# Mutations in a minibinder against a HotDog ACOT-type domain

Target, a HotDog ACOT-type domain-containing protein: MTSTTTVPPIEARMAEIVFPNHTNHMGTLFGGQALAWMDKAAFLAASRYARRAVVTARSEQVDFKLPIRQGQMVETIARVVSVGRSSIKVEVELIAEDLLSGARELCTRGHFVMIALDADGKPTSVPPLSTDADRAESD

Starting binder, 74 residues: SEVDFDNMSEDEIVEYFENLLDKKGDYSEQQKEQFRKFLKKKVKDYKKYGKDVYESPKEFAEFIEMIMDYFLNN

This is the structural model for those sequences.
Amino acid sequence: MTSTTTVPPIEARMAEIVFPNHTNHMGTLFGGQALAWMDKAAFLAASRYARRAVVTARSEQVDFKLPIRQGQMVETIARVVSVGRSSIKVEVELIAEDLLSGARELCTRGHFVMIALDADGKPTSVPPLSTDADRAESD
Amino acid sequence: SEVDFDNMSEDEIVEYFENLLDKKGDYSEQQKEQFRKFLKKKVKDYKKYGKDVYESPKEFAEFIEMIMDYFLNN
């Protein structure tokens, strides 16, 4: 039997189409909808990393760089970037893609601090963030 | 925070933040409904886990107000 090194997943990806009900009268994605998708992606990344229930404690540095428009695909990419004892910091990016041309642009980036919980609803330890014991300086 | 969320119902906390949102600007009914759905989820988490996740009601309020500020920027 071949043994494989099991590393917790550190990434989750979602894809959505921006429909008219997601946008203002100018056809631009509402910031609140963007945040809802980002929070969901952070939840997925943190849940899969910890294999525990998680909740969002706070969000940080959400930067709306470019508008996202009706008809674009939005790929939401959440990646675990640091961990504490029970906390998981997840960086989330919204990347808009033009479905016909394939052009992609980073439109929004933010960070979410997630807390892992045990069966009793109390904060619980998460695995340390490590991809290789021999590469201590890696991010 | 001036408000003690621990003595408020979920609906009372939601109404508190909805009133704050209305003071920050004119939002469409669609934006308000999206915020309400997001807020209800976070208020439920607060009531269930708050003392173990947030140090104080003030920290929860700061989280929600930060979310509201991001609503305002788009």
């Amino acid at each position: 039997m071949t043994s494989t090194t099991t590393v917790p997943p550190i990434e989750a990806r979602m894809a959505e189409i921006v429909f008219p009900n997601h946008t203002n009268h100018m056809g631009t994605l509402f910031g609140g909808q963007a945040l809802a998708w980002m929070d969901k992606a952070a939840f997925l990344a943190a849940s899969r990393y910890a294999r525990r229930a998680v909740v969002t404690a706070r969000s940080e540095q959400v930067d709306f760089k470019l508008p996202i428009r009706q008809g674009q695909m939005v790929e939401t990419i959440a990646r675990v970037v640091s961990v504490g004892r029970s906390s998981i910091k997840v960086e989330v990016e919204l990347i808009a893609e033009d479905l016909l041309s394939g052009a992609r642009e980073l439109c929004t980036r933010g960070h979410f601090v997630m807390i892992a919980l045990d069966a009793d609803g109390k904060p619980t330890s998460v695995p340390p963030l490590s991809t290789d014991a021999d590469r201590a300086e890696s991010d | 925070s001036e408000v003690d969320f621990d003595n408020m119902s979920e609906d009372e906390i939601v109404e508190y933040f909805e009133n704050l949102l209305d003071k920050k600007g004119d939002y469409s009914e669609q934006q308000k409904e999206q915020f309400r759905k997001f807020l209800k989820k976070k208020v439920k988490d607060y009531k269930k886990y708050g003392k173990d996740v947030y140090e104080s009601p003030k920290e929860f309020a700061e989280f929600i107000e930060m979310i509201m500020d991001y609503f305002l920027n788009n």

The site on the target spans a helix (Gly31 to Asp39), a strand (Val55 to Ser59) and loops bearing Phe30, Val62, Phe64 and Gly121 to Pro123. The binder approaches it with helix 2, helix 3 and the loop between them. All structures and outcomes here are computed, and none has been confirmed by experiment. Each trial is compared with the baseline, the best design up to that point.

## Trial 1: Y49I and D52E

Y49I with D52E gives a large predicted loss. In the baseline, binder Tyr49 on helix 2 lies against target Val55, Leu117 and Gly121, and loop residue Asp52 forms a salt bridge with target Lys122. The variant cannot be placed reliably. Isoleucine lacks the ring's reach and glutamate moves the charge outward, but their effects cannot be separated.

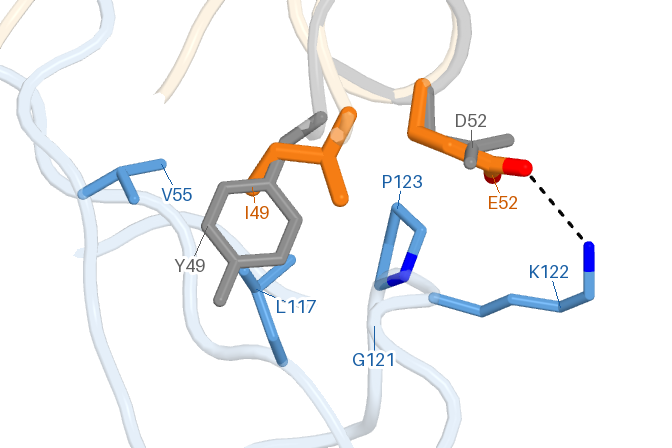
Y49I and D52E near target Val55, Leu117 and Lys122, with old side chains gray, new ones orange and target residues blue. Throughout, dashed lines are the polar contacts of just the one model drawn; the description keeps to bonds found in a majority of the models.

## Trial 2: F38Y

F38Y is predicted to be neutral and is not kept. On binder helix 2, either ring rests against target Ala36 and Asp39. The tyrosine hydroxyl adds a hydrogen bond to Asp39, which may only replace bonds to water.

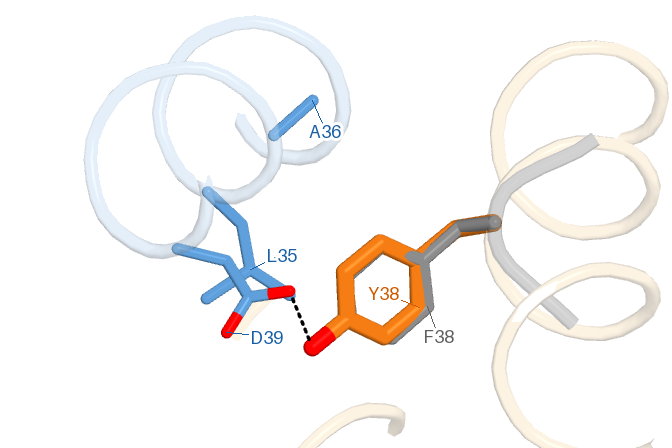
F38Y beside target Leu35, Ala36 and Asp39.

## Trial 3: K42E and D45L

Together, K42E and D45L are predicted to weaken binding severely. On helix 2, binder Lys42 pairs with target Asp39 and hydrogen-bonds to Thr56, while binder Asp45 touches target Val55. No dependable binding arrangement emerges for the variant. Replacing a salt bridge with two facing negative charges is a plausible cause, although Leu45 may contribute.

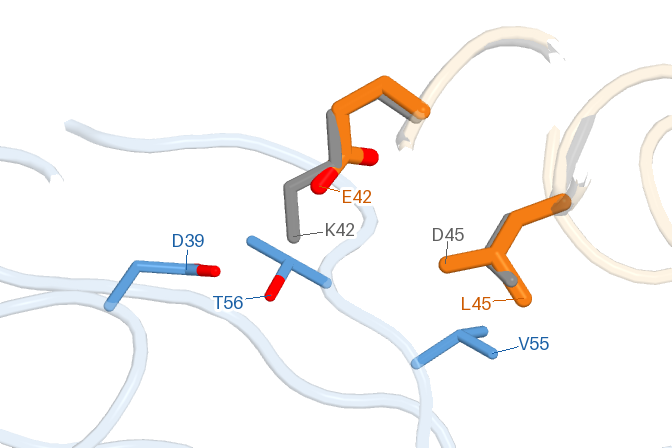
K42E and D45L, laid onto the earlier pose, near target Asp39, Val55 and Thr56.

## Trial 4: Y70K

Y70K leaves predicted binding essentially unchanged, so the baseline stands. Binder Tyr70, on helix 3, contacts target Val62. Lysine lays its aliphatic stem along target Leu35, Val62 and Phe64 and hydrogen-bonds to the Val62 backbone. The cost of bringing a charge to this hydrophobic patch may offset those contacts.

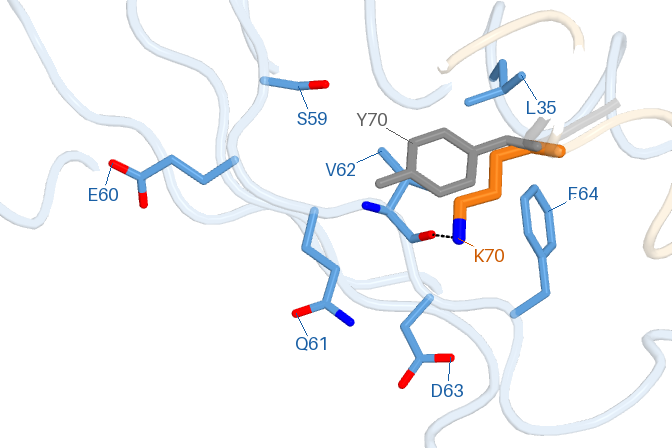
Y70K with target Leu35, Val62 and Phe64.

## Trial 5: F63Q and M66L

The predicted effect of F63Q with M66L is positive, and both enter the baseline. Binder Phe63, on helix 3, covers the target strand from Thr56 to Ser59. Gln63 retains the Arg58 contact and hydrogen-bonds to both the backbone and side chain of Ser59. Binder residue 66 only grazes Ser59 before and after, and binder Lys42 loses its bond to target Thr56. An amide suits a strand's exposed polar groups, but this trial does not isolate its contribution.

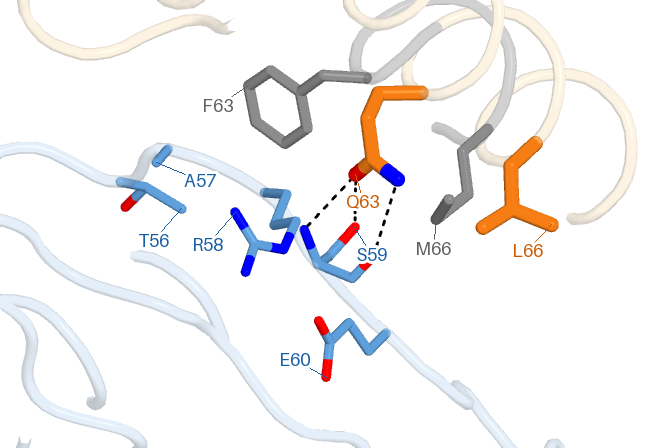
F63Q and M66L along target Thr56 to Glu60.

## Trial 6: Y54R and F71H

Y54R with F71H is predicted to be highly damaging. Binder Tyr54, in the loop, contacts target Ala57 and hydrogen-bonds to the Thr56 backbone, while Phe71 on helix 3 covers target Gly32. The variant's position on the target becomes uncertain. Both mutations make an aromatic contact residue more polar, and either could be responsible.

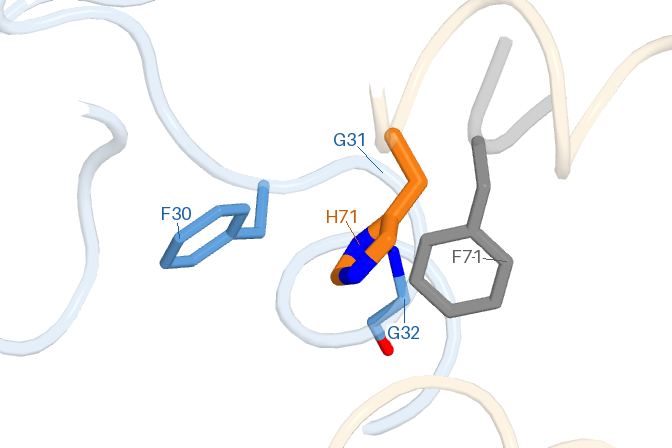
F71H near target Phe30, Gly31 and Gly32.

## Trial 7: Y70I

Y70I brings a predicted gain and is carried forward. In the current baseline, binder Tyr70 meets target Gly31, Leu35, Val62 and Phe64, and isoleucine meets the same residues. The partners alone therefore do not explain the gain. A compact, wholly nonpolar side chain may fit this patch better than tyrosine or lysine.

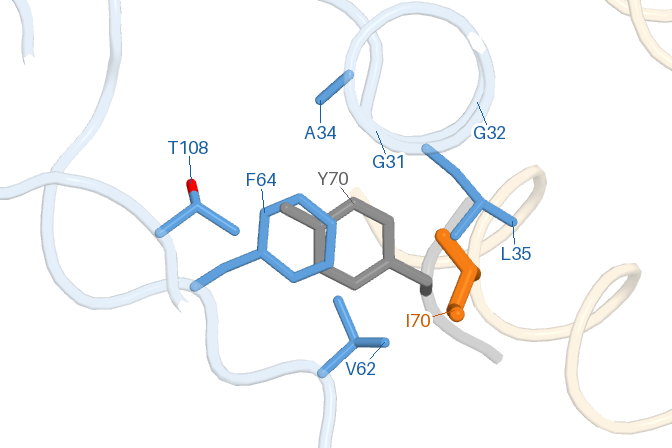
Y70I among target Gly31, Leu35, Val62 and Phe64.

## Trial 8: Q30E and Q34V

Q30E with Q34V, both on helix 2, is predicted to weaken binding. Binder Gln30 hydrogen-bonds to the backbone of target Asn21, whereas glutamate merely touches that residue. Binder Val34 makes closer contact with target Gln33 than Gln34 does. The added charge, the lost bond or valine's poor helix propensity could each matter.

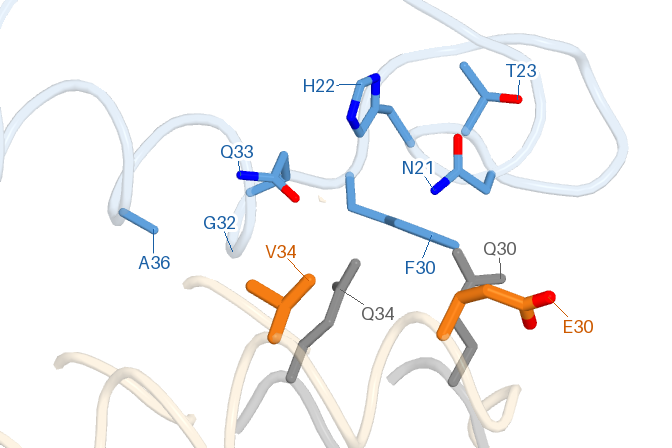
Q30E and Q34V near target Asn21, Phe30 and Gln33.

## Trial 9: L66M

L66M, which restores the starting residue, is predicted to be advantageous and joins the baseline. Binder Leu66 only brushes target Ser59, while the longer, flexible methionine settles against it. Elsewhere, binder Phe38 loses contact with target Asp39. The reversal suggests that F63Q supplied the gain in trial 5.

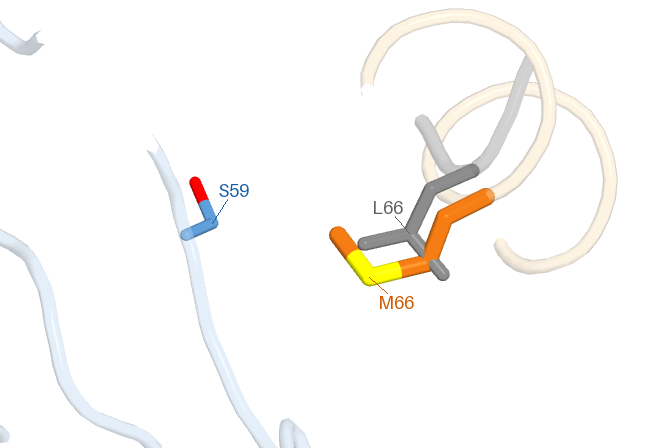
L66M beside target Ser59.

## Trial 10: Q63Y

For Q63Y the predicted effect is negative. Binder Tyr63 lies on target Ala57 and Arg58 but gives up glutamine's hydrogen bond to the Ser59 backbone. Binder Phe38 regains target Asp39 and binder Tyr54 bonds to the target Ala57 backbone, without making up the difference. As with phenylalanine, a ring seems less suited here than an amide.

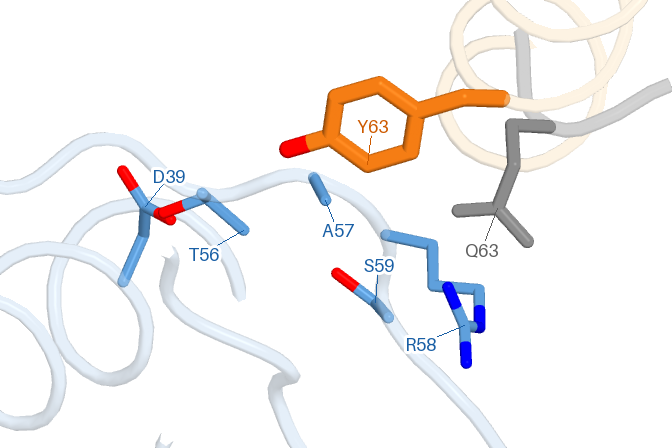
Q63Y along target Thr56 to Ser59.

## Trial 11: D52Y

D52Y results in a predicted loss. Binder Tyr52 spreads over target Gly121, Lys122 and Pro123, but cannot form aspartate's salt bridge with Lys122. Binder Phe38 and Tyr54 gain the same contacts as in trial 10, while binder Val53 loses target Ile115. Wider coverage apparently does not replace the charge pair.

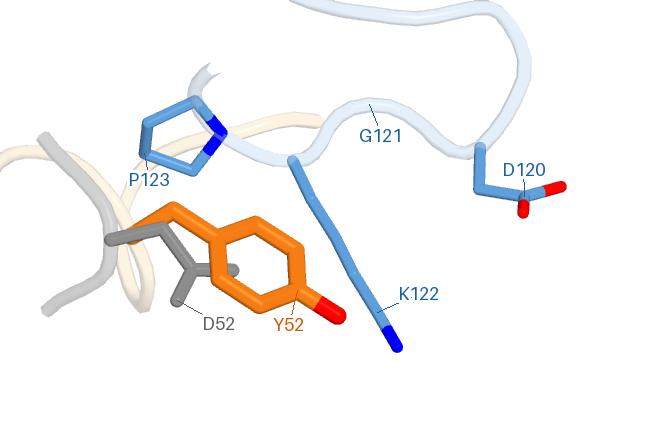
D52Y against target Gly121, Lys122 and Pro123.

## Trial 12: L20E

L20E makes no appreciable predicted difference and is not retained. Binder position 20, on helix 1, has no consistent target contact as either leucine or glutamate, which likely explains the indifference.

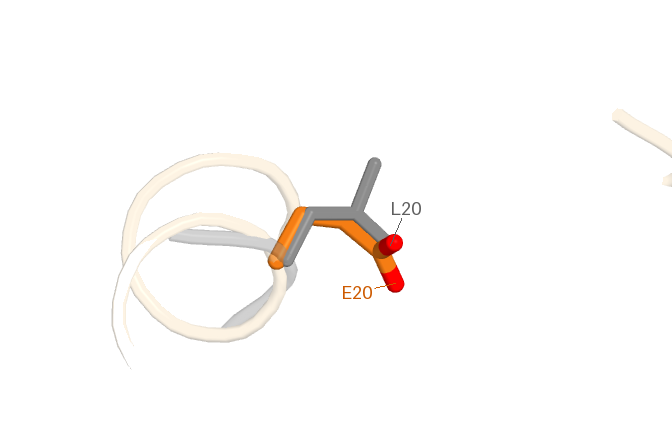
L20E, with no target residue close enough to be drawn.

## Trial 13: V53E

V53E causes a large predicted loss. Binder Val53, in the loop, nestles among target Val55, Ala57 and Ile115, and with glutamate there the binder has no well-defined placement. A carboxylate in this nonpolar cluster would have to shed water without finding a compensating partner, the probable reason for the loss.

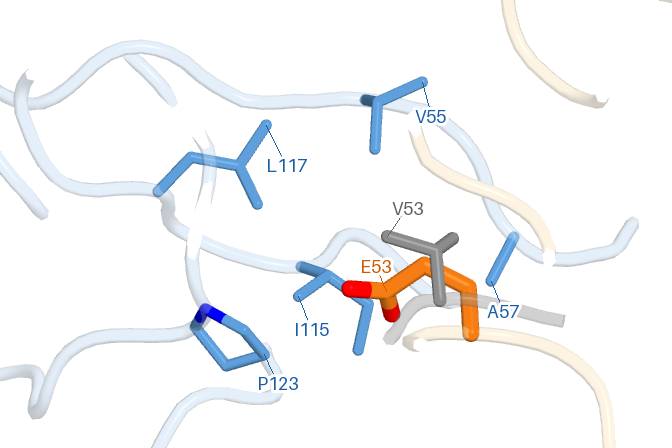
V53E, laid onto the earlier pose, near target Val55, Ala57 and Ile115.

## Trial 14: Q30W

Q30W is predicted to be tolerated, without improving on the baseline. Binder Trp30 keeps the contact with target Phe30 but drops the bond to the target Asn21 backbone, and binder Phe71 now also reaches Phe30. The bond thus appears replaceable, so its loss alone may not explain trial 8.

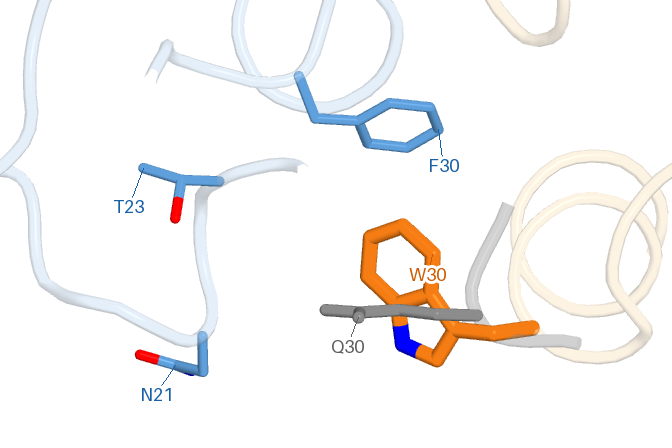
Q30W near target Asn21, Thr23 and Phe30.

## Trial 15: D52L

D52L is predicted to weaken binding. Binder Leu52 touches target Lys122 and Pro123, but the salt bridge disappears. Since leucine is close to aspartate in shape and both it and tyrosine fall short, the missing charge is the likeliest explanation.

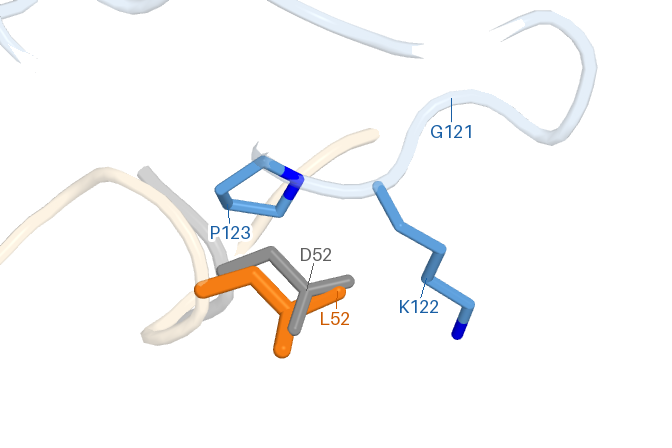
D52L beside target Gly121, Lys122 and Pro123.

## Trial 16: F71L

The predicted effect of F71L is negative. Both binder side chains contact target Gly32, so no lost partner accounts for it. Glycine leaves the helix backbone exposed, and a flat ring may cover that surface better than branched leucine.

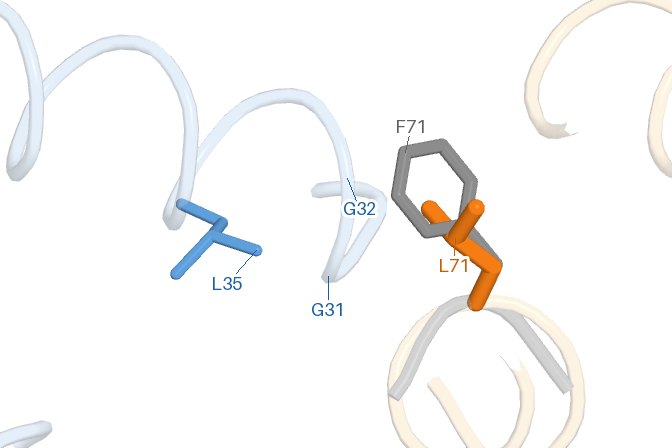
F71L near target Gly31, Gly32 and Leu35.

## Trial 17: Q31E and D52Y

Q31E with D52Y is predicted to be damaging. Binder residue 31, on helix 2, touches target Phe30 as either amino acid, while Tyr52 again forfeits the salt bridge to target Lys122. Binder Phe38 and Tyr54 gain contacts as in trial 11, and binder Val53 loses target Val55. D52Y alone already gives a loss, so no harm can be assigned to Q31E.

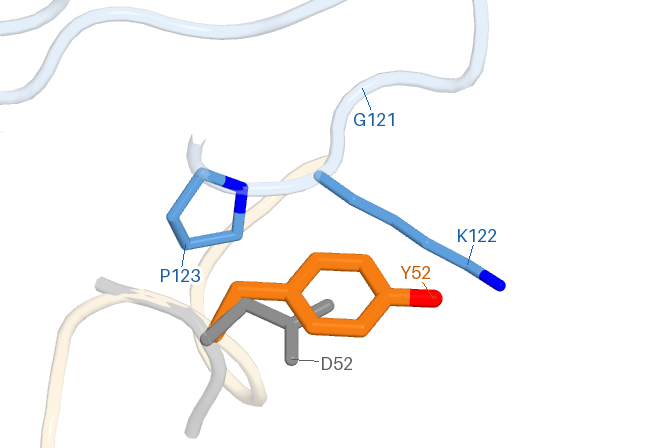
D52Y with target Gly121, Lys122 and Pro123.

## Trial 18: F38E

F38E has little predicted effect and is not adopted. Binder Phe38 rests on target Leu35 and Ala36, whereas glutamate gives up that packing and sits near the like charge of target Asp39. These contacts would suggest a penalty and do not explain the neutral result.

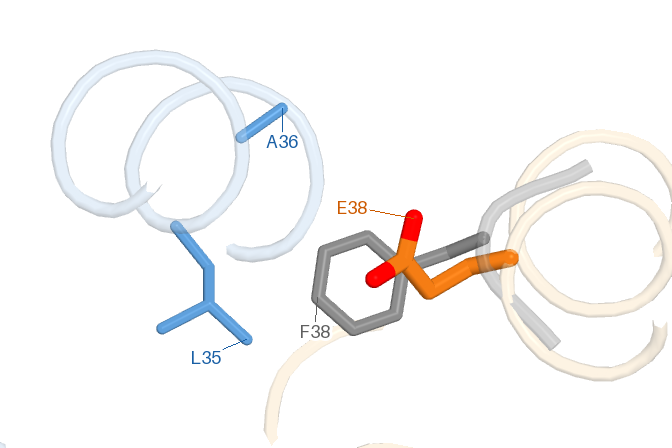
F38E near target Leu35 and Ala36.

## Final design

The best design is the baseline from trial 9: SEVDFDNMSEDEIVEYFENLLDKKGDYSEQQKEQFRKFLKKKVKDYKKYGKDVYESPKEFAEQIEMIMDIFLNN

It differs from the start by F63Q and Y70I, with Met66 restored. It is predicted to bind far better than the starting binder, and its interface is modelled with confidence.

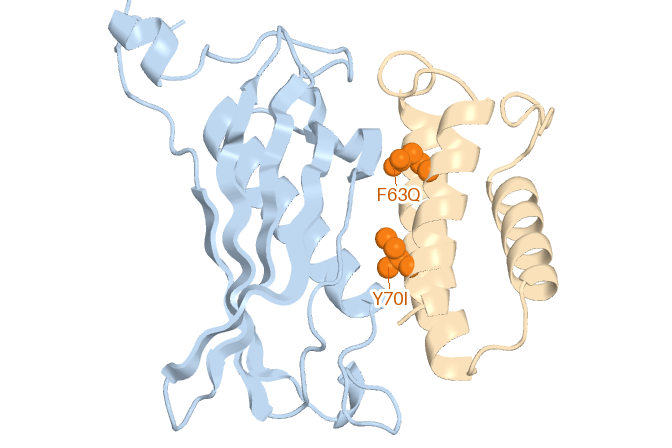
The final complex, with the target pale blue, the binder pale orange and the changed side chains as orange spheres.

## What the predictions favor

On binder helix 3, the predictions favor a hydrogen-bonding amide at 63 and methionine at 66, both facing target Ser59. They prefer compact, nonpolar isoleucine at 70 for the patch around target Leu35, Val62 and Phe64, and phenylalanine at 71 over target Gly32. Aromatic rings at 63 and leucine at 66 or 71 fare worse.

In the binder loop, position 53 calls for a nonpolar residue such as valine, and position 52 for aspartate opposite target Lys122. Glutamate at 53 and hydrophobic replacements at 52 are best avoided. Binder Lys42, paired with target Asp39, is worth preserving along with Asp45, Tyr49 and Tyr54, though the evidence for these comes only from double mutations. Binder positions 20 and 38 accept the substitutions tried, and position 30 accepts tryptophan, but none of these offers a predicted gain.